The surface that this nanobody covered on the ribosomal processing cysteine protease Prp, from Erysipelotrichaceae, ran along a helix, around a loop and onto a neighboring strand. It mixed greasy side chains, acidic groups and exposed backbone. Every structure and binding effect here was computed rather than measured, and the predictions may be mistaken.

The target sequence: MIYVYLNQKDRQIGSVKITGHADSTTETLDLVCAEVSAVSVGILNAIDTLCEGSCLIQMESGFVSIEVQSNSDTLQIILKTLVIQLETIINTNKKYIKMIRREV

The starting nanobody: QVQLVESGGGLVQAGDSLRLACAASGITSSIKSIGWFRQAPGKEREYIARILWRKDKAYYADSVKGRYTISRDNAKNTAYLQMNSLKPEDTANYYCAARVGSRSGRRPLLYTYWGQGTQVTVSS

Predicted structure:
């Protein structure tokens, strides 16, 4: 099961954490893990290119953590894009991936 | 692909200074940043500082701003954490971490690698 943990305050994303996208046990879950991994890596590279230094980023096998340290409108657009992409994956894979939202 | 070894921890008195080192080995040409974290018993790991390798730009957590300085020696592939005016609250296991590309290229896949930690104990 893939989990996406989203912390927000006043419609601003403070952190995104993604777990479980390397723990595939079926062919279908393998495809979902690959989709989540591709989206995650792409967004991490976008943050590093367009908003370098703005986030504390950790990436390990089946674990991604993005914590905002220097917020900007550009960074929020990038992070919201990540959330929209993950929601798109969830809409057709509800058995394999969930989003947990927390207002902080 | 990258191994990190912390050193320089020890037992010191309040008000003392310590300098920690994080020596990187292996495929170090793709290091993007090195950071320091600490974990006190019963607490969650706390971010302290990081340095962007190419730009030589440092960032600090508010809890240590003004007392700690992070720096790098590119020739030795080593990051340093200078800790001044140490307090008993600074007692923790200190870890370095690096964001490192898994492959050469313009947009490498960047992974986080962790060291084993070095203990800092500050007595009053």
């Amino acid at each position: 099961m893939i989990y996406v943990y989203l912390n927000q305050k006043d419609r601003q994303i403070g952190s995104v954490k993604i777990t479980g996208h390397a723990d595939s046990t079926t062919e279908t879950l393998d495809l979902v893990c690959a989709e989540v991994s591709a989206v995650s890596v792409g967004i991490l590279n976008a943050i590093d290119t367009l908003c370098e230094g703005s986030c504390l980023i950790q990436m390990e096998s089946g674990f991604v953590s993005i914590e905002v340290q220097s917020n900007s409108d550009t960074l929020q657009i990038i992070l919201k894009t990540l959330v929209i992409q993950l929601e798109t994956i969830i809409n057709t894979n509800k058995k394999y991936i969930k989003m947990i939202r927390r207002e902080v | 692909q990258v191994q990190l070894v912390e050193s320089g921890g020890g037992l010191v008195q309040a008000g003392d200074s310590l300098r920690l080192a994080c020596a990187a080995s292996g495929i170090t040409s793709s290091i993007k940043s090195i950071g320091w974290f600490r974990q006190a018993p019963g607490k969650e790991r706390e971010y302290i500082a990081r340095i962007l390798w190419r730009k030589d730009k440092a960032y600090y957590a508010d809890s240590v701003k003004g007392r700690y300085t992070i720096s790098r020696d590119n020739a030795k592939n080593t990051a340093y954490l200078q800790m001044n005016s140490l307090k008993p609250e600074d007692t923790a296991n200190y870890y370095c971490a690096a964001r490192v590309g898994s492959r050469s290229g313009r947009r490498p896949l960047l992974y986080t690698y962790w060291g084993q930690g070095t203990q800092v104990t500050v007595s009053s």

Numbering runs sequentially along each chain, without an antibody scheme. On the target, the helix offered Val41, Leu44, Asn45 and Asp48, the loop held Glu52 and Gly53, and the strand ran from Cys55 to Glu60, with Gln69 nearby. All mutations were in the binder, and each candidate was built on and compared with the best design so far, called the template.

## Candidate 1

R50D and Y111F together made predicted affinity far lower. In the template, the binder's Arg50 in CDR2 hydrogen-bonded to the target's Gly53 backbone and Gln69, while Tyr111 in CDR3 only grazed the target's Met59 and Glu60. Aspartate is short and cannot donate those bonds, a plausible cause, though the candidate had no reliable pose in which to check. The starting design remained the template.

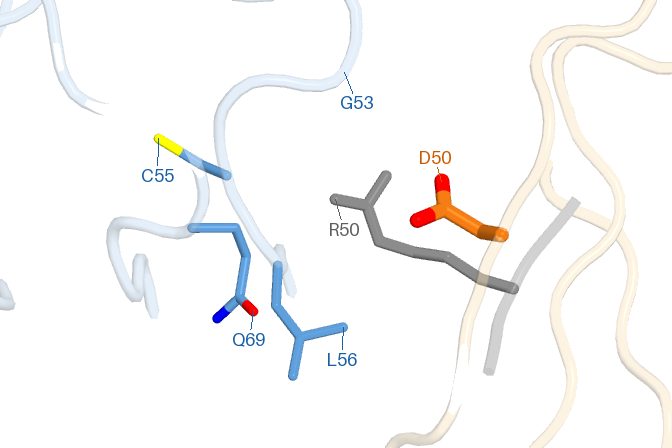
R50D near the target's Gly53 and Gln69, with the old side chain gray, the new one orange and target residues blue. Dashes in these pictures mark polar contacts in a single prediction; the text counts only contacts that most of the models share.

## Candidate 2

The pair R50H and L52N was expected to reduce affinity sharply. Histidine can donate a hydrogen bond but lacks arginine's reach, and asparagine put a polar group where the binder's Leu52 had rested against the target's Glu52. Either could have loosened CDR2. No convincing complex emerged, and both were discarded.

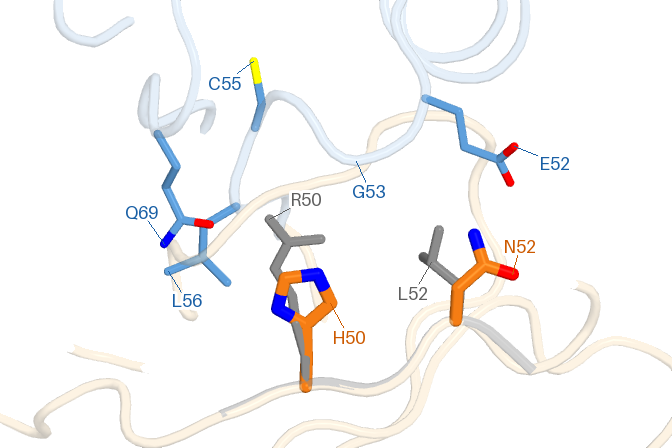
R50H and L52N laid onto the template's pose, near the target's Glu52, Gly53 and Gln69.

## Candidate 3

With R50S and Y111K, predicted affinity was much lower. Serine was probably too short to bridge the target's Gly53 and Gln69. Lysine might have seemed a match for the target's Glu60, but no benefit showed in this pairing, which could not be placed with confidence. The template stood.

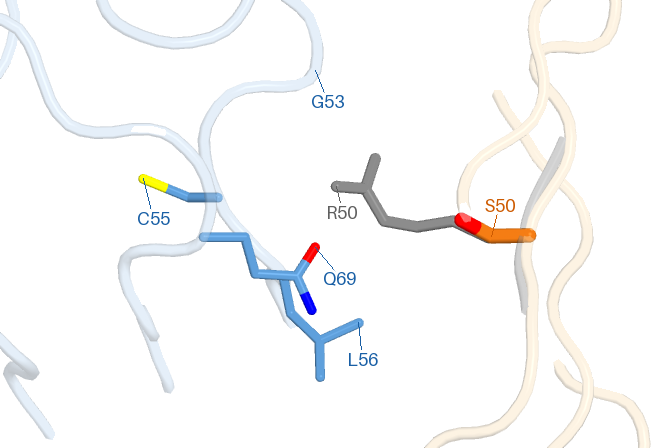
R50S on the template's pose, beside the target's Gly53, Leu56 and Gln69.

## Candidate 4

K55Y, R99K, L110N and T112I were expected to reduce affinity greatly. The binder's Lys55 had formed a salt bridge with the target's Glu52, which tyrosine cannot do. Its Thr112 had bonded to the backbone of the target's Met59 through both main chain and hydroxyl, and isoleucine has no hydroxyl. The other mutations altered side chains near the target's Asp48. Without a dependable pose the blame could not be divided, and the set was dropped.

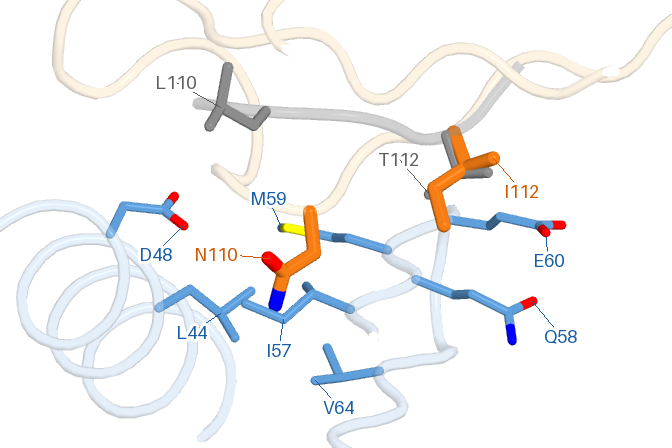
T112I and L110N overlaid on the template's pose, by the target's Leu44, Asp48 and Met59.

## Candidate 5

Predicted affinity was far lower for K55R with Y111W. Arginine preserved the charge facing the target's Glu52, and tryptophan kept an aromatic ring near its Met59 and Glu60. Both are bulkier, so crowding was possible, but the old contacts did not really explain the loss of a credible pose. Neither was kept.

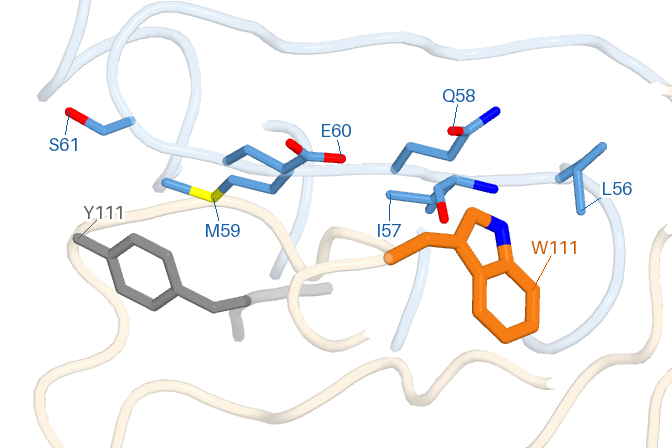
Y111W superposed on the template's pose, along the target's strand at Met59 and Glu60.

## Candidate 6

Combining R50H, L52V, L110E and T112N gave a much lower predicted affinity. This disturbed the binder's hydrogen bonds at both the target's Gly53 and its Met59, and placed a glutamate where it might be repelled by the target's Asp48. The binding mode became uncertain, and the template was unchanged.

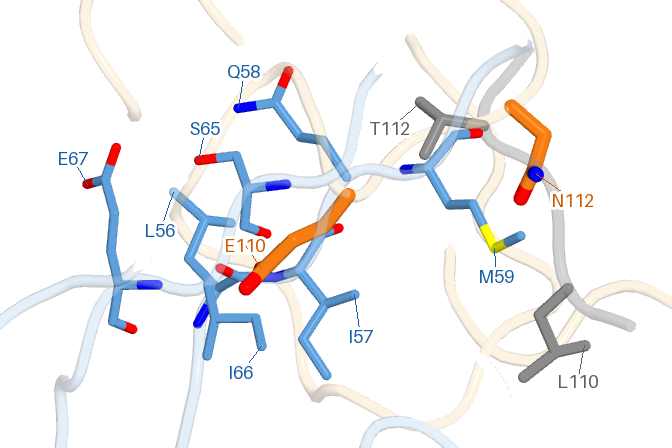
T112N and L110E placed on the template's pose, near the target's Ile57, Gln58 and Met59.

## Candidate 7

Y59S plus R99V was expected to reduce affinity by a wide margin. The binder's Tyr59 had lain against the target's Gly53, while Arg99 paired with the target's Asp48 and leaned on its Ile57. Both replacements were much smaller and may have left gaps, although no trustworthy pose confirmed this. They were set aside.

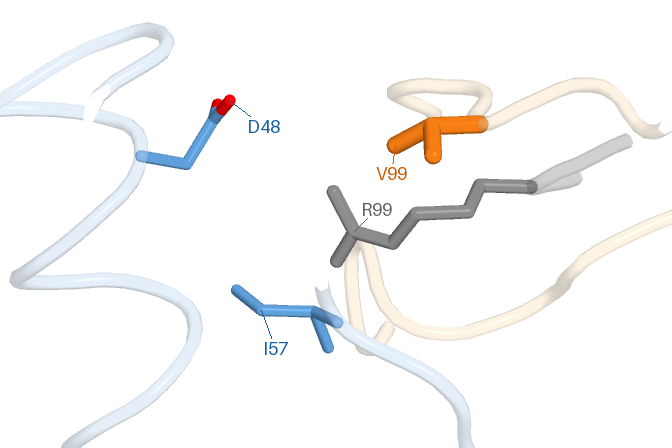
R99V opposite the target's Asp48 and Ile57.

## Candidate 8

For L52N, K55Y, R99I and Y111E, predicted affinity came out far lower. The binder gave up positive charges facing the target's Glu52 and Asp48 and gained a negative one near its Glu60. That combined shift probably suited an acidic surface poorly. The candidate found no clear pose and went no further.

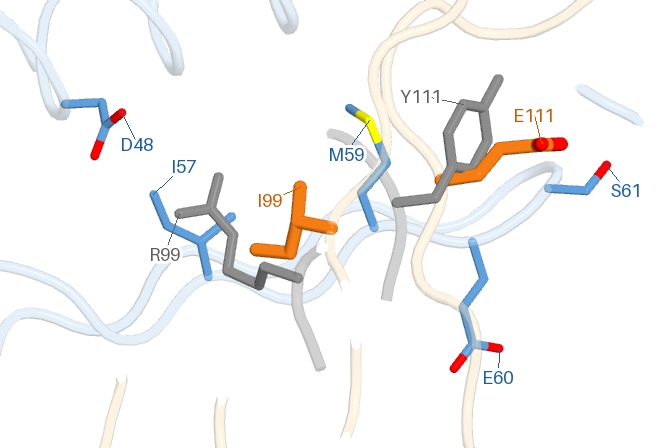
R99I and Y111E with the target's Asp48, Ile57, Met59 and Glu60.

## Candidate 9

Y59T, L110F, Y111T and T112L were together expected to reduce affinity severely. Small threonines replaced the binder's rings at the target's Gly53 and Met59, and leucine removed the hydroxyl that had bonded to that methionine's backbone. With no reliable complex, the effect of phenylalanine at binder position 110 could not be separated out. The starting design stayed in place.

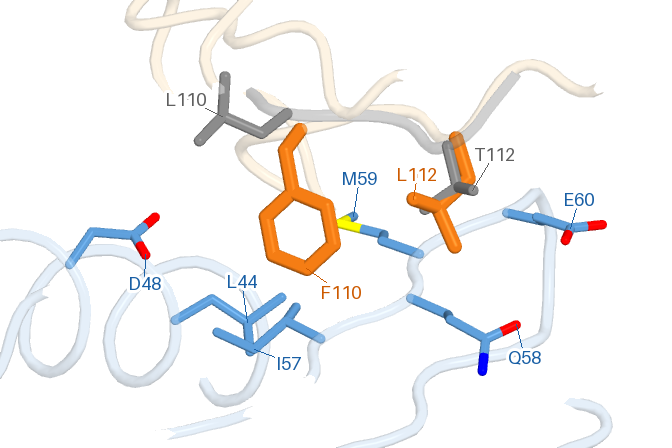
L110F and T112L mapped onto the template's pose, near the target's Leu44, Asp48 and Met59.

## Candidate 10

With S30N, S102T, P108L and L110F, predicted affinity was higher. Binder positions 30 and 102 made no lasting contact before or after, and Leu108 brushed the target's Asn45 as proline had. Phe110 added a light touch on the target's Asn45 to those that leucine had made with Asp48 and Met59. Meanwhile, the binder's Arg50 lost its bond to the target's Gln69.

The larger ring may have filled the space between helix and strand better, or removing proline may have let CDR3 settle differently. These faint contacts did not establish a cause, and no single mutation could claim the credit. All four entered the new template.

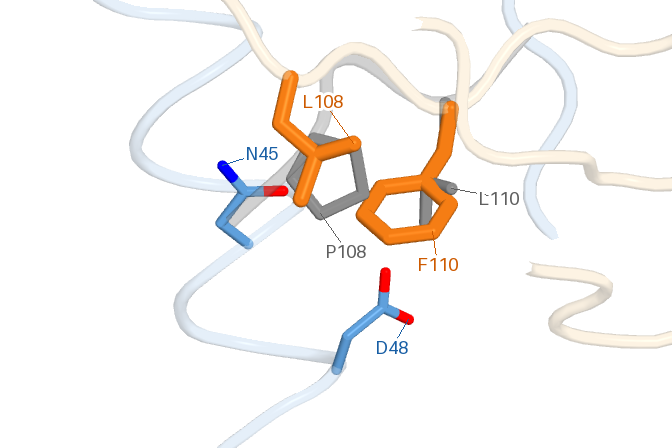
L110F and P108L beside the target's Asn45 and Asp48.

## Candidate 11

R99L, L109D, F110W and T112N made predicted affinity much lower. The binder's Leu109 had nestled against the target's Val41 and Met59, where burying a charged aspartate would be costly. The set also removed the salt bridge from binder position 99, enlarged the ring at 110 and replaced the hydroxyl at 112. No pose was secure enough to distinguish these effects, and candidate 10 remained the template.

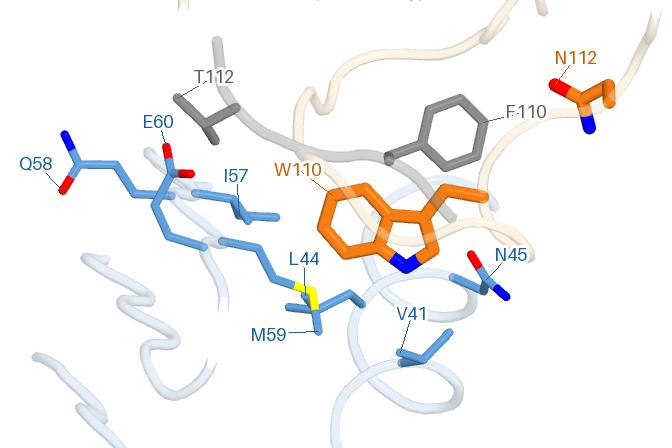
F110W and T112N near the target's Leu44, Asn45 and Met59.

## Candidate 12

K55D with L108I was expected to reduce affinity strongly. Aspartate turned the binder's attraction to the target's Glu52 into a likely repulsion. That seemed a larger insult than reshaping a leucine that only skimmed the target's Asn45, but the unresolved pose left this an inference. The pair was rejected.

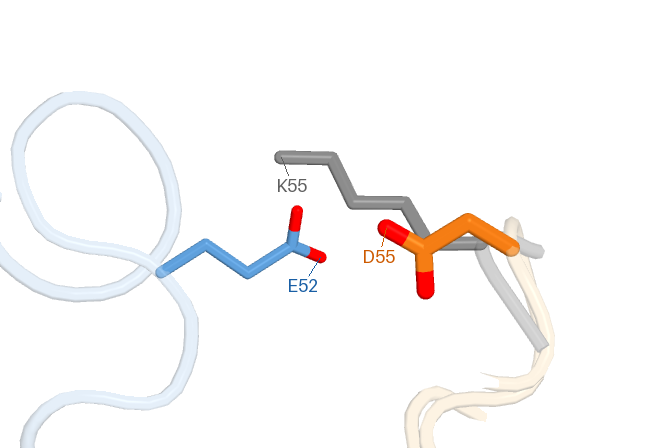
K55D laid onto the template's pose, facing the target's Glu52.

## Candidate 13

After F110Y and T112V, predicted affinity was far lower. One mutation added a hydroxyl to the binder's ring near the target's Asn45, Asp48 and Met59. The other swapped a hydroxyl for a methyl, keeping threonine's shape but forfeiting its side-chain bond to the target's backbone. That bond may have mattered, though the new contacts could not be determined. The template held.

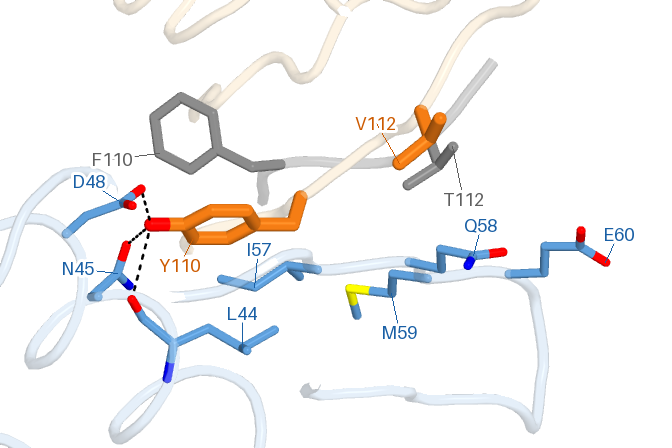
F110Y and T112V among the target's Leu44, Asn45, Asp48 and Met59.

## Candidate 14

K55R and T112V were expected to reduce affinity drastically. The binder kept a positive charge for the target's Glu52 but again lacked the hydroxyl for its Met59 backbone, and it settled into no convincing pose. Each mutation had already appeared in another discarded pair, so either could have been responsible. Neither was carried forward.

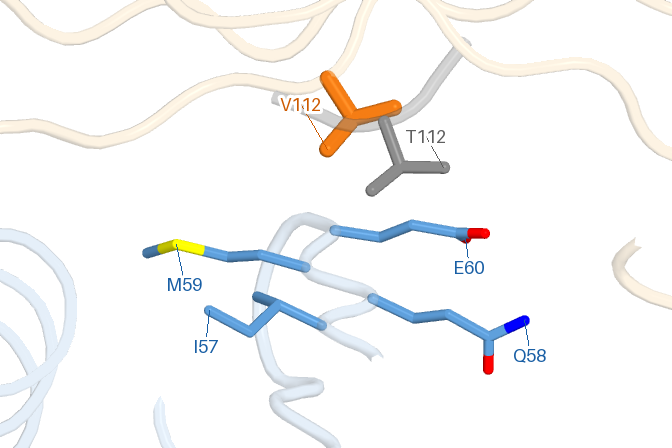
T112V alongside the target's strand from Ile57 to Glu60.

## Candidate 15

Predicted affinity was much lower with R50G and L108D. Glycine erased the binder side chain that still bonded to the target's Gly53, and aspartate brought a negative charge close to the target's Asn45, on a helix that already carried Asp48. Both were plausible liabilities in a complex that could not be modelled reliably. The template was retained.

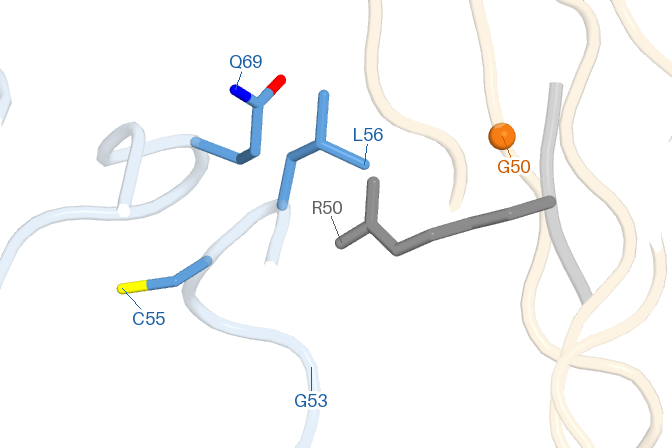
R50G near the target's Gly53, Cys55, Leu56 and Gln69.

## Candidate 16

T102S and T112S were expected to reduce affinity heavily. The first restored the starting residue at a binder position with no persistent contact. The second kept the hydroxyl for the target's Met59 backbone and removed only a methyl, yet the pose became unreliable. Perhaps threonine's branch helped orient the hydroxyl and hold the chain extended, but the contacts alone did not explain so large an effect. Both threonines stayed.

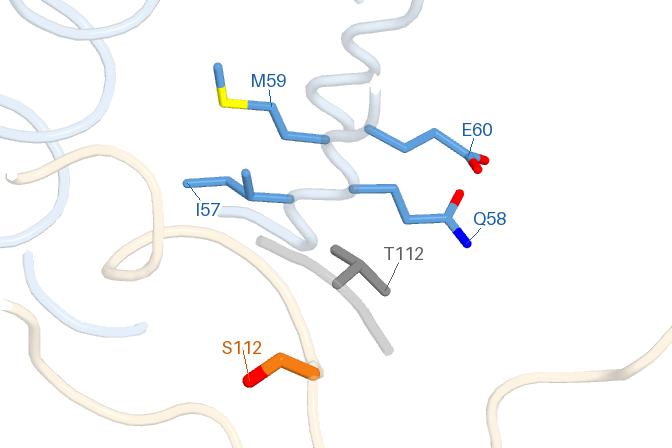
T112S next to the target's Gln58, Met59 and Glu60.

## Candidate 17

L52H, L108I, F110L and Y111I left predicted affinity far lower. In this template, the binder's Leu52 sat against the target's Glu52 and Gly53, and Tyr111 against its Met59. Changing the former while stripping the rings from binder positions 110 and 111 may have spoiled the fit in both loops. No credible pose remained, and the set was abandoned.

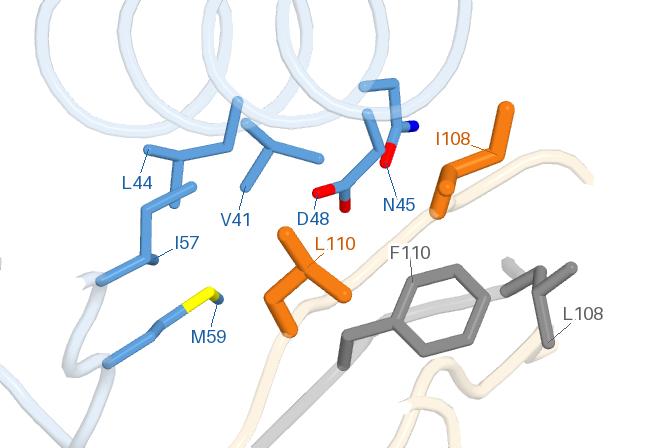
F110L and L108I overlaid on the template's pose, near the target's Asn45, Asp48 and Met59.

## Candidate 18

The combination of R50Y, R99F, F110T and T112F was expected to reduce affinity greatly. Rigid rings replaced the binder's polar contacts with the target's Gly53, Asp48 and Met59, while the existing ring at binder position 110 was lost. Clashes or missing hydrogen bonds might explain why no firm pose was found. Candidate 10 was still the template.

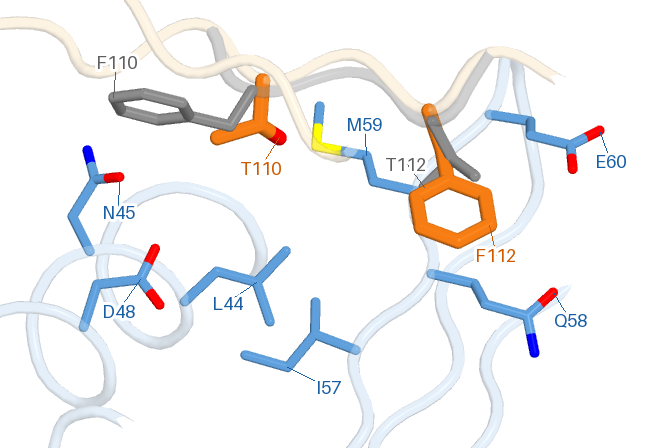
T112F and F110T on the template's pose, by the target's Leu44, Asp48 and Met59.

## Candidate 19

R99L and L109T were expected to enhance affinity. The binder's Leu99 kept the contact with the target's Ile57 but gave up arginine's salt bridge to Asp48, and the binder's Lys32 now formed one with that aspartate. Thr109 stayed against the target's Val41 while letting go of Met59.

The interface also shifted elsewhere. The binder's Phe37 moved from the target's Leu56 to Gln58, and its Tyr47 gained a hydrogen bond to Gln69. The binder's Leu52 and Tyr59 lost packing against the target's Glu52 and Gly53, respectively.

Leucine plausibly suited the greasy Ile57 while lysine satisfied the nearby charge, though neither mutation was tested alone. R99L had also appeared in candidate 11, so that outcome probably depended on its companions. Both mutations were kept.

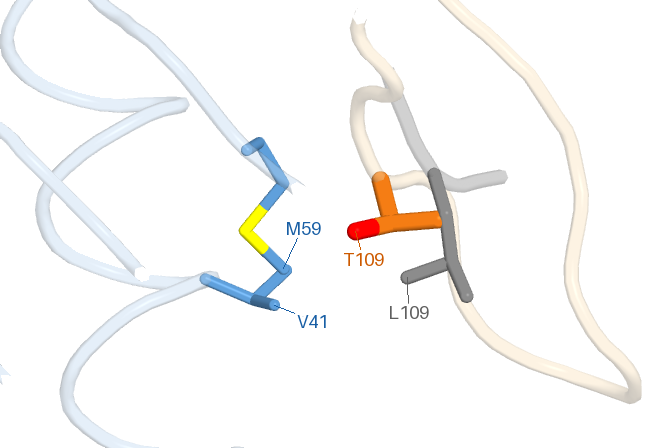
L109T beside the target's Val41 and Met59.

## What the predictions favored

Candidate 19 was the best design overall, carrying S30N, R99L, S102T, P108L, L109T and L110F. Its predicted affinity was far higher than that of the start, and its interface was modelled with confidence.

The final sequence: QVQLVESGGGLVQAGDSLRLACAASGITSNIKSIGWFRQAPGKEREYIARILWRKDKAYYADSVKGRYTISRDNAKNTAYLQMNSLKPEDTANYYCAALVGTRSGRRLTFYTYWGQGTQVTVSS

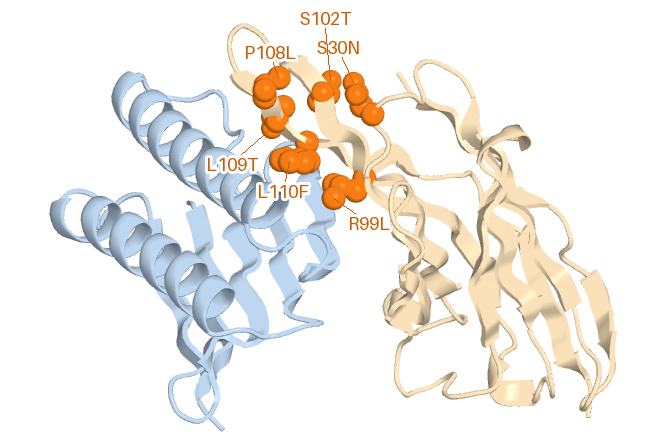
The whole final complex, with the target pale blue, the binder pale orange and side chains that differ from the start as orange spheres.

Along the target's strand, the predictions favored threonine at binder position 112, bonding to the Met59 backbone, with the binder's Tyr111 and Trp114 meeting Glu60. At the target's loop, they favored a long hydrogen-bond donor at binder position 50. In the final model, that arginine reached the backbone of the target's Gly53 and Cys55 and regained Gln69. Around it, the binder's Lys55 paired with the target's Glu52, its Leu52 and Tyr59 met Gly53, and its framework Tyr47 engaged Leu56 and Gln69.

Toward the helix, the favored binder had uncharged packing groups: Leu99 on the target's Ile57, Thr109 on Val41, and Phe110 among Leu44, Asn45, Asp48 and Met59. The target's Asp48 retained a positive partner, which the binder's Lys32 could supply in place of Arg99.

Every candidate that replaced the binder's Arg50, Leu52, Lys55, Tyr59, Tyr111 or Thr112 had much lower predicted affinity, though always with other mutations alongside. The predictions therefore favored preserving those side chains, even against conservative swaps, and avoiding new acidic residues facing this already acidic surface.